Mutations in a minibinder against a Pedobacter DUF4251 domain-containing protein

The starting design was a 65-residue minibinder with three helices, modelled against a DUF4251 domain-containing protein from Pedobacter.

Target: MKYHLLAIMTISIFFGCSNAAKEDQKNELGYFDLKSYFHKEAGRLKKNNPFVEKTVLINADAETKKVQIPDWATELAMFANADINRASWKGLFSIQKNEDEEVYISSNDKVPVKKVTVNKHLNQVSSIQIIVTNVNSLYSSTDTLSYFPDSLYLINKTQNIRLLPGKHYQVIGKILK

Starting binder: MKKKKKKKFMKEMKELFEEFGEPPNFTEEDLEDFLDSTDDDVDDLIENLKKILKEPKQLFRGIKD

Backbone model:
Amino acid sequence: MKYHLLAIMTISIFFGCSNAAKEDQKNELGYFDLKSYFHKEAGRLKKNNPFVEKTVLINADAETKKVQIPDWATELAMFANADINRASWKGLFSIQKNEDEEVYISSNDKVPVKKVTVNKHLNQVSSIQIIVTNVNSLYSSTDTLSYFPDSLYLINKTQNIRLLPGKHYQVIGKILK
Amino acid sequence: MKKKKKKKFMKEMKELFEEFGEPPNFTEEDLEDFLDSTDDDVDDLIENLKKILKEPKQLFRGIKD
Repeated sequence: MKYHLLAIMTISIFFGCSNAAKEDQKNELGYFDLKSYFHKEAGRLKKNNPFVEKTVLINADAETKKVQIPDWATELAMFANADINRASWKGLFSIQKNEDEEVYISSNDKVPVKKVTVNKHLNQVSSIQIIVTNVNSLYSSTDTLSYFPDSLYLINKTQNIRLLPGKHYQVIGKILK
Repeated sequence: MKKKKKKKFMKEMKELFEEFGEPPNFTEEDLEDFLDSTDDDVDDLIENLKKILKEPKQLFRGIKD
């Protein structure tokens, strides 16, 4: 009698419906969380404050400087903003996962994030590549983003605006020890 | 497209190109032809153009300003 009442109350408390329901809703899509990952990376890099050999290129005009990044959250914003865990994109990605790799691909015209590749080694991210394409009546752009923790971040942007010359932008951030 | 909207678009495009220093490789006739070829809202086109022209500046902070 006493154990049945305690077991029922314990089961009800342990049922933790709010936690399980919240986890189910948070994990409804269940995709790699780029937003949280790059938020954590920005915080880690802010604390470490490494020197970066930063190269920027516009078409053929390139410039390189050794700098410290004043705001890593802004520096990595394009990576964080490519978050694929949006309710409106449910079911619009083809997903392939194994021990070392997660690949997300969408061919849906309404999804600008076309591909996310997450490479892992010993359960830690070794690299992330992202392809983002935006098209409307005024412009088209393709962003190719690559991130290697503590080593390199790379941003390529090709941009074509109606009635203007095409532009190619590149940022290479070599993270120095 | 109404004459008032075309005049607004031309004015805003001129101001935008001067602000961003883009070399002109089009005429006012090219802009009019573009506007006649689309049903898009002029205010949305201008707003989107401002965003995509400003976005690369964020990438180059601390190097090319």

The binder's F17, F26, L31 and F34 rested against target loops bearing L138, L163 and L164. Its third helix crossed the target's strands from Y139 and I161 to V56 and I58, and its tail lay along target K54, E63 and K65. All structures and binding changes described here were computed rather than measured. Each variant was made from, and compared with, the best binder so far, called the template.

With F to H at position 20, the binder's predicted association with the target seemed to hold. Neither side chain made a steady target contact from this site in the first helix, and the template was unchanged.

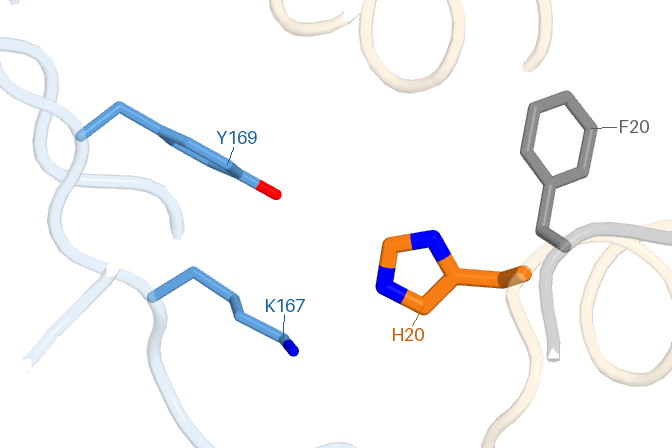
F to H at position 20, with the old side chain gray, the new one orange, and target K167 and Y169 blue. These views use one predicted model apiece and draw its polar contacts as dashes; a bond that most other predictions lack is treated as absent in the text.

For this binder, L to P at position 49, L to R at position 59 and F to L at position 60 were together predicted to hinder binding. The original residues had covered hydrophobic target side chains, including L138, M78 and V56, and the variant could not be placed reliably. Proline may have disrupted the third helix, or arginine may have suited a nonpolar site poorly.

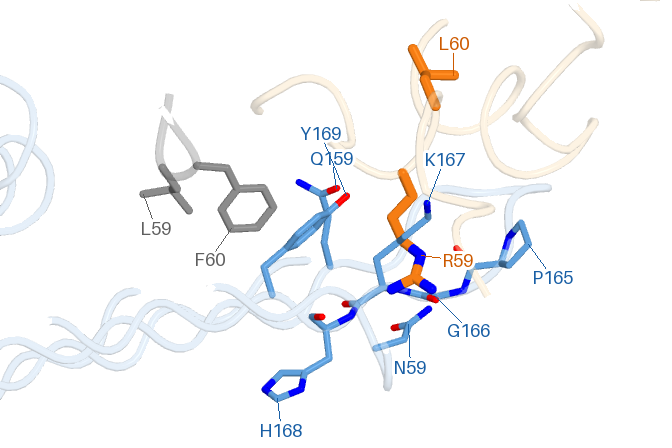
L to R at position 59 and F to L at position 60, laid onto the template's pose, with target Q159, K167 and Y169.

Swapping in E to Y at position 22, I to L at position 52 and I to V at position 63 gave a stronger predicted binder. Position 22 lost its salt bridge to target K167, while L52 added packing against target Q159 and V63 added a backbone hydrogen bond to target K65. These gains may have outweighed the loss, although their contributions were not separated. All three mutations entered the template.

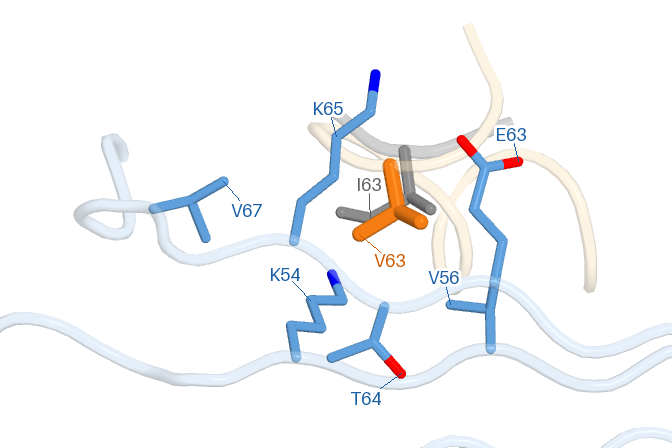
I to V at position 63, with target K54, V56, E63 and K65.

The variant with L to T at position 52 and P to R at position 56 kept about the same predicted affinity. The smaller threonine only grazed target Y139 and Q159, while arginine retained proline's contact with target Y169. New contacts, including binder M13 against target L138, may have compensated. Neither mutation was retained.

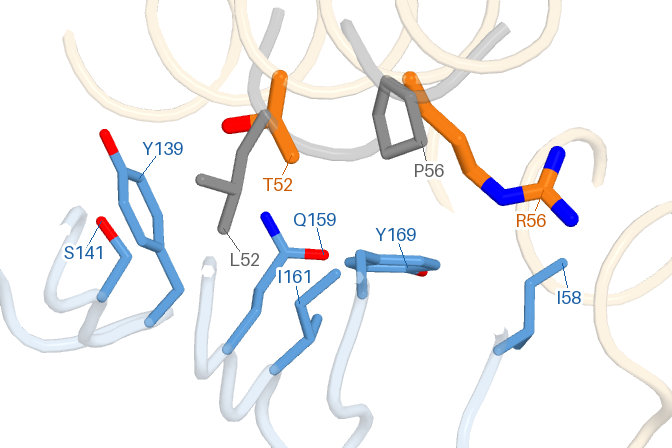
L to T at position 52 and P to R at position 56, with target Y139, Q159 and Y169.

Against the target, the variant with F to R at position 34, L to Y at position 52 and E to A at position 55 was predicted to perform worse than the template. It had no dependable binding pose. The mutations removed a ring from beside target L138 and R162, enlarged a residue facing target I161, and deleted the acid paired with target K157. Any of these could have contributed.

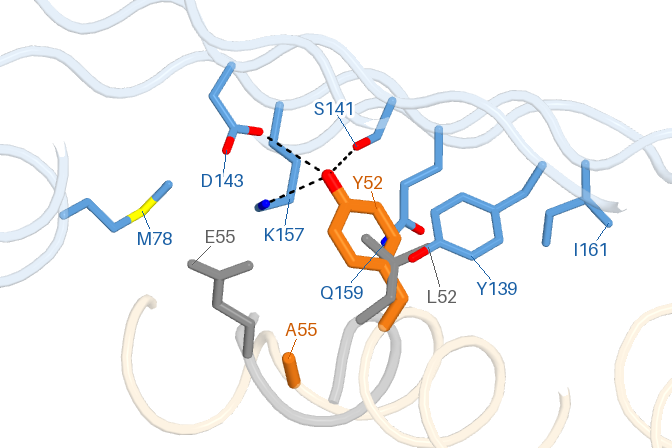
L to Y at position 52 and E to A at position 55, with target Y139, K157 and I161.

With F to W at both positions 34 and 60, the modelled association seemed to deteriorate. Binder F34 had lain against target S137, L138 and R162, and F60 against target V56, I58 and Y169. The larger rings may have been hard to accommodate, but the variant's placement was too uncertain to tell.

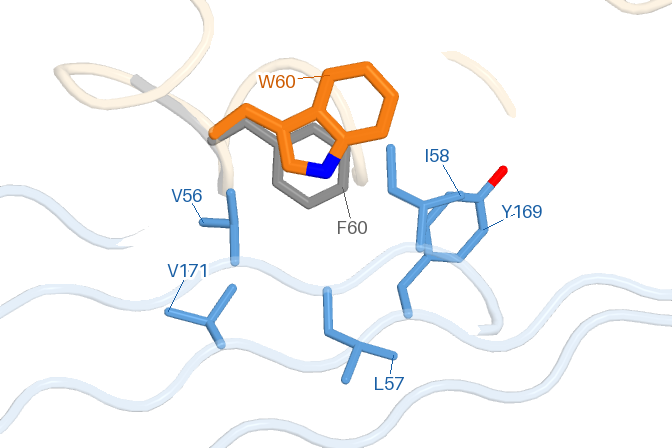
F to W at position 60, with target V56, I58 and Y169.

For this binder, F to H at position 20 combined with F to Y at position 26 helped predicted binding. H20 again made no steady contact. Y26 packed against target L163 and L164, where the template's phenylalanine had no lasting contact, and binder Y22 now reached target L164 and K167. Since histidine alone had been neutral earlier, tyrosine was the likelier contributor. Both were carried forward.

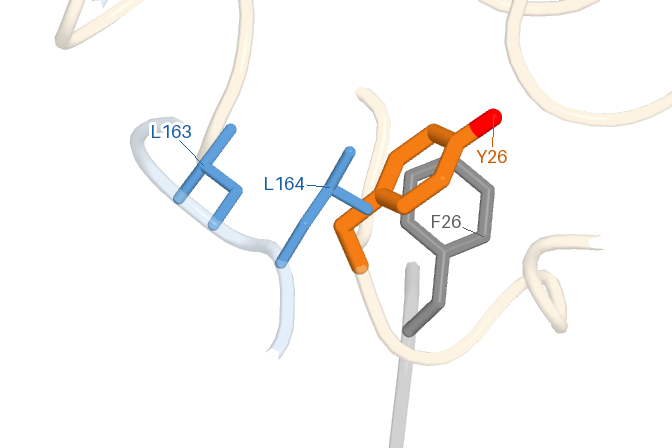
F to Y at position 26, with target L163 and L164.

Introducing N to H at position 48, L to V at position 49 and V to I at position 63 left a weaker predicted binder. Position 48 shifted from target Y139 to L138, and position 49 lost target Y139 and I161, while binder I63 kept valine's contacts. Reduced packing by the third helix was a plausible cause.

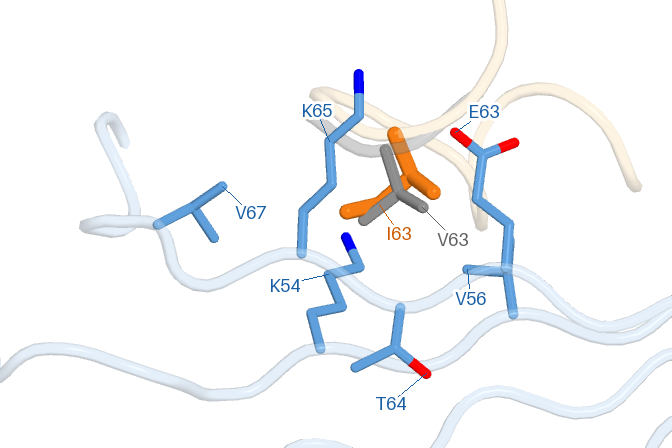
V to I at position 63, with target K54, V56, E63 and K65.

The variant with only V to I at position 63 roughly kept its predicted affinity. Isoleucine touched the same target residues, though without the backbone hydrogen bond to target K65. The site appeared to accept either branched side chain, and valine stayed.

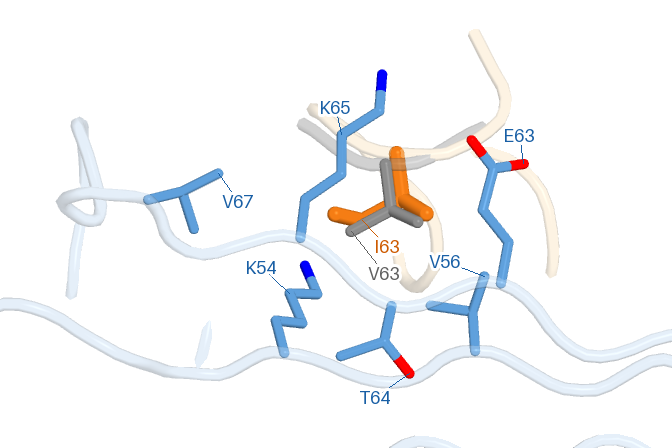
V to I at position 63, beside target K54, V56 and K65.

The variant with only L to V at position 49 was predicted to perform far worse than the template. Leucine had spanned target L138, Y139 and I161, whereas valine reached only L138. Binder D40 also lost its hydrogen bond to the backbone of target S137. Valine's shorter reach and lower helix propensity probably suited this site poorly. The contacts did not explain why the earlier triple mutant containing it suffered less.

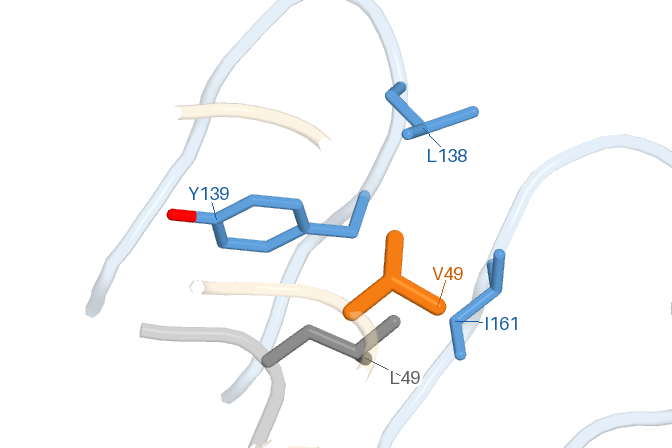
L to V at position 49, with target L138, Y139 and I161.

With F to Y at position 34 and L to A at position 45, the computed association seemed to deteriorate sharply. Tyrosine kept phenylalanine's partners, but alanine lost target N136 and scarcely reached target L138. Lost packing offered one explanation, although a cost from tyrosine's added hydroxyl could not be excluded.

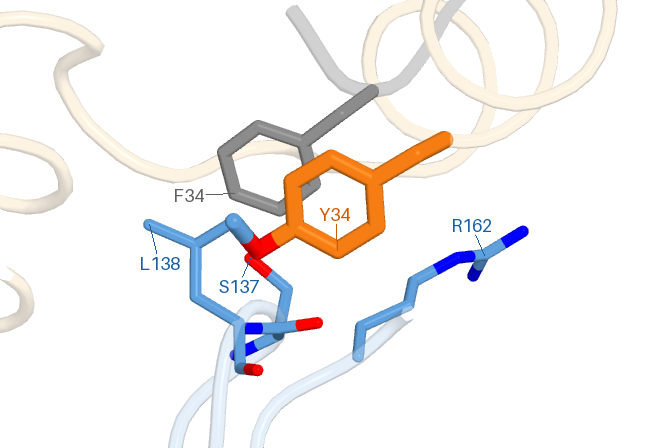
F to Y at position 34, with target S137, L138 and R162.

For this binder, L to D at position 52 and L to R at position 53 hindered predicted binding. Aspartate formed a hydrogen bond to target Q159 and a salt bridge to target K167, while arginine lost leucine's faint contact with target I161. Binder Y22 also lost its packing against target L164 and K167. The new polar bonds may not have repaid the cost of placing a charge against target Y139 and I161.

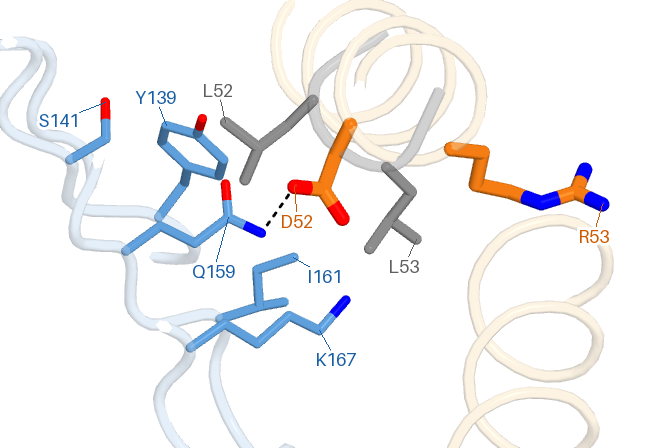
L to D at position 52 and L to R at position 53, with target Q159, I161 and K167.

Swapping in N to H at position 48 left an about equally good predicted binder. Histidine lay against target Y139 as asparagine had, suggesting that either could serve there. The mutation was not kept.

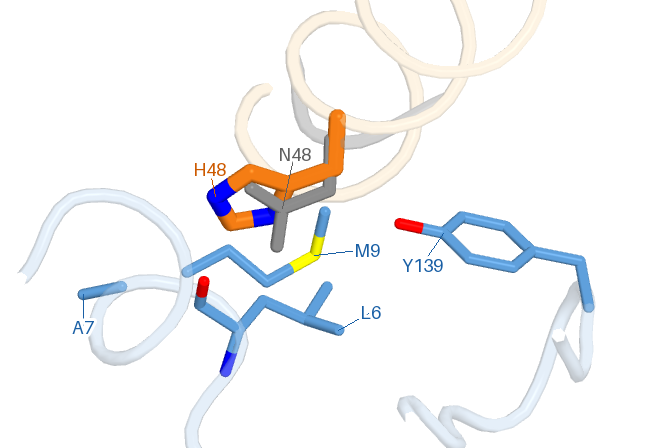
N to H at position 48, with target L6, A7, M9 and Y139.

The variant with Y to M at position 22 and L to W at position 59 lost predicted affinity. Tyrosine had covered target L164, P165 and K167, a stretch that methionine only brushed. Tryptophan kept leucine's partners and added target K157 and Y169. Either the lost ring or crowding by the new one could have been responsible.

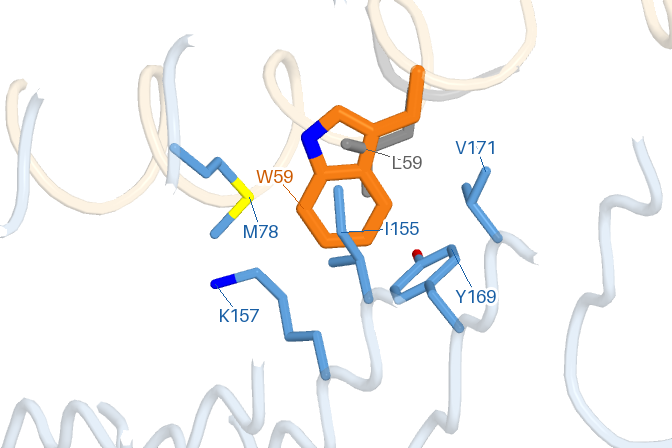
L to W at position 59, with target M78, I155, K157, Y169 and V171.

Against the target, the variant with P to D at position 56 and F to M at position 60 was predicted to outperform the template. Aspartate kept the contact with target Y169 and added a salt bridge to target K157 and a hydrogen bond to target Q159. Methionine retained only target I58 among phenylalanine's partners. The polar bonds, and perhaps removal of a helical proline, could explain the gain, but neither mutation was tested alone. Both joined the template.

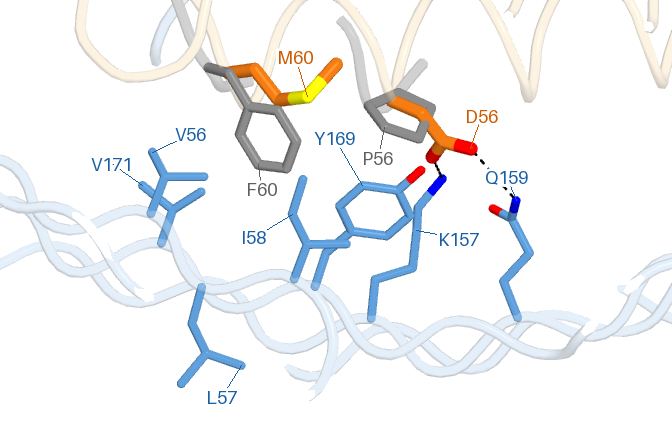
P to D at position 56 and F to M at position 60, with target I58, K157, Q159 and Y169.

With L to M at position 31 and Q to T at position 58, the predicted association seemed to hold. Methionine replaced leucine against target L163, preserving a hydrophobic contact, while the shorter threonine only skimmed target K54 and glutamine's former partner, target T74. The template was unchanged.

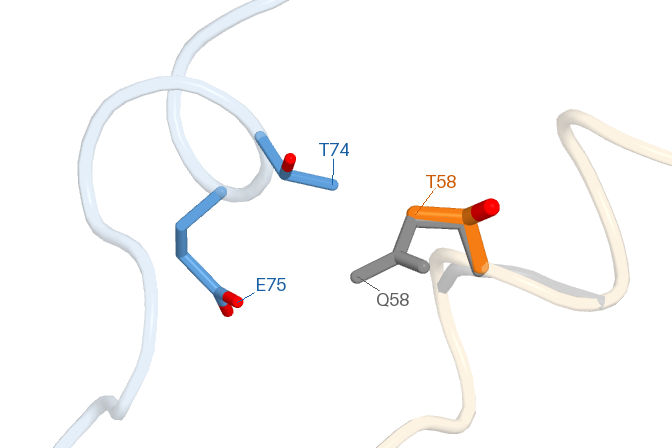
Q to T at position 58, with target T74 and E75.

For this binder, M to I at position 10 was predicted to help binding, and it was retained. Neither residue touched the target steadily from this site in the first helix, so the contacts did not explain the gain.

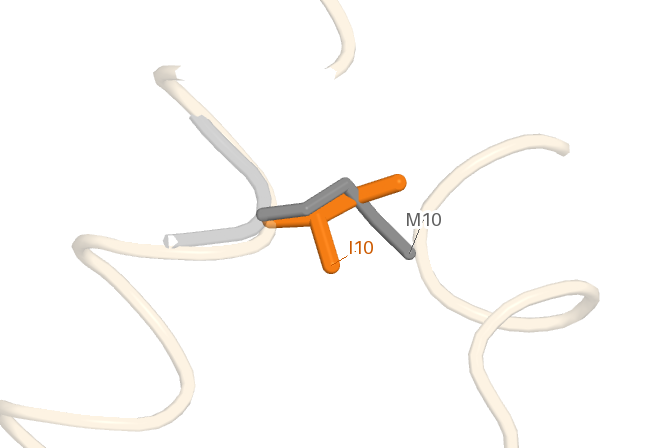
M to I at position 10, with no target residue close enough to be drawn.

This last variant was the best overall, with a confidently modelled interface and far better predicted binding than the starting design. Its new residues were I10, H20, Y22, Y26, L52, D56, M60 and V63.

Final binder: MKKKKKKKFIKEMKELFEEHGYPPNYTEEDLEDFLDSTDDDVDDLIENLKKLLKEDKQLMRGVKD

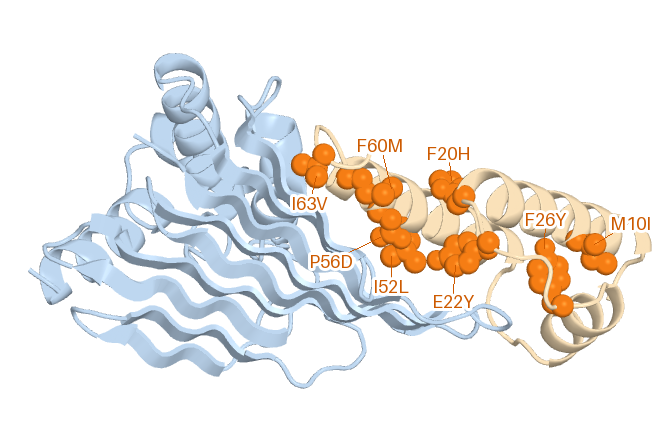
The final complex, with the target pale blue, the binder pale orange, and side chains that differ from the start as orange spheres.

Overall, the predictions favored hydrophobic coverage of target L138, Y139 and I161. Binder L49 had the clearest support, with F34, L45 and L52 sharing that patch. Tyrosines at binder positions 22 and 26 suited the target loop around L163 and L164. Acidic residues at positions 55 and 56 matched target K157, while nonpolar L59 and M60 lay on the neighboring strands. Position 63 accepted valine or isoleucine. Binder T38 and D40 supplied hydrogen bonds to target S137, and the tail's R61 and K64 paired with target acids.

The predictions argued most directly against shortening binder L49 to valine. Evidence from combined mutations also counselled against trimming L45, replacing F34, removing the ring at position 22, placing tryptophan at position 59 or 60, or putting charges against the hydrophobic patches, even where a mutation added contacts.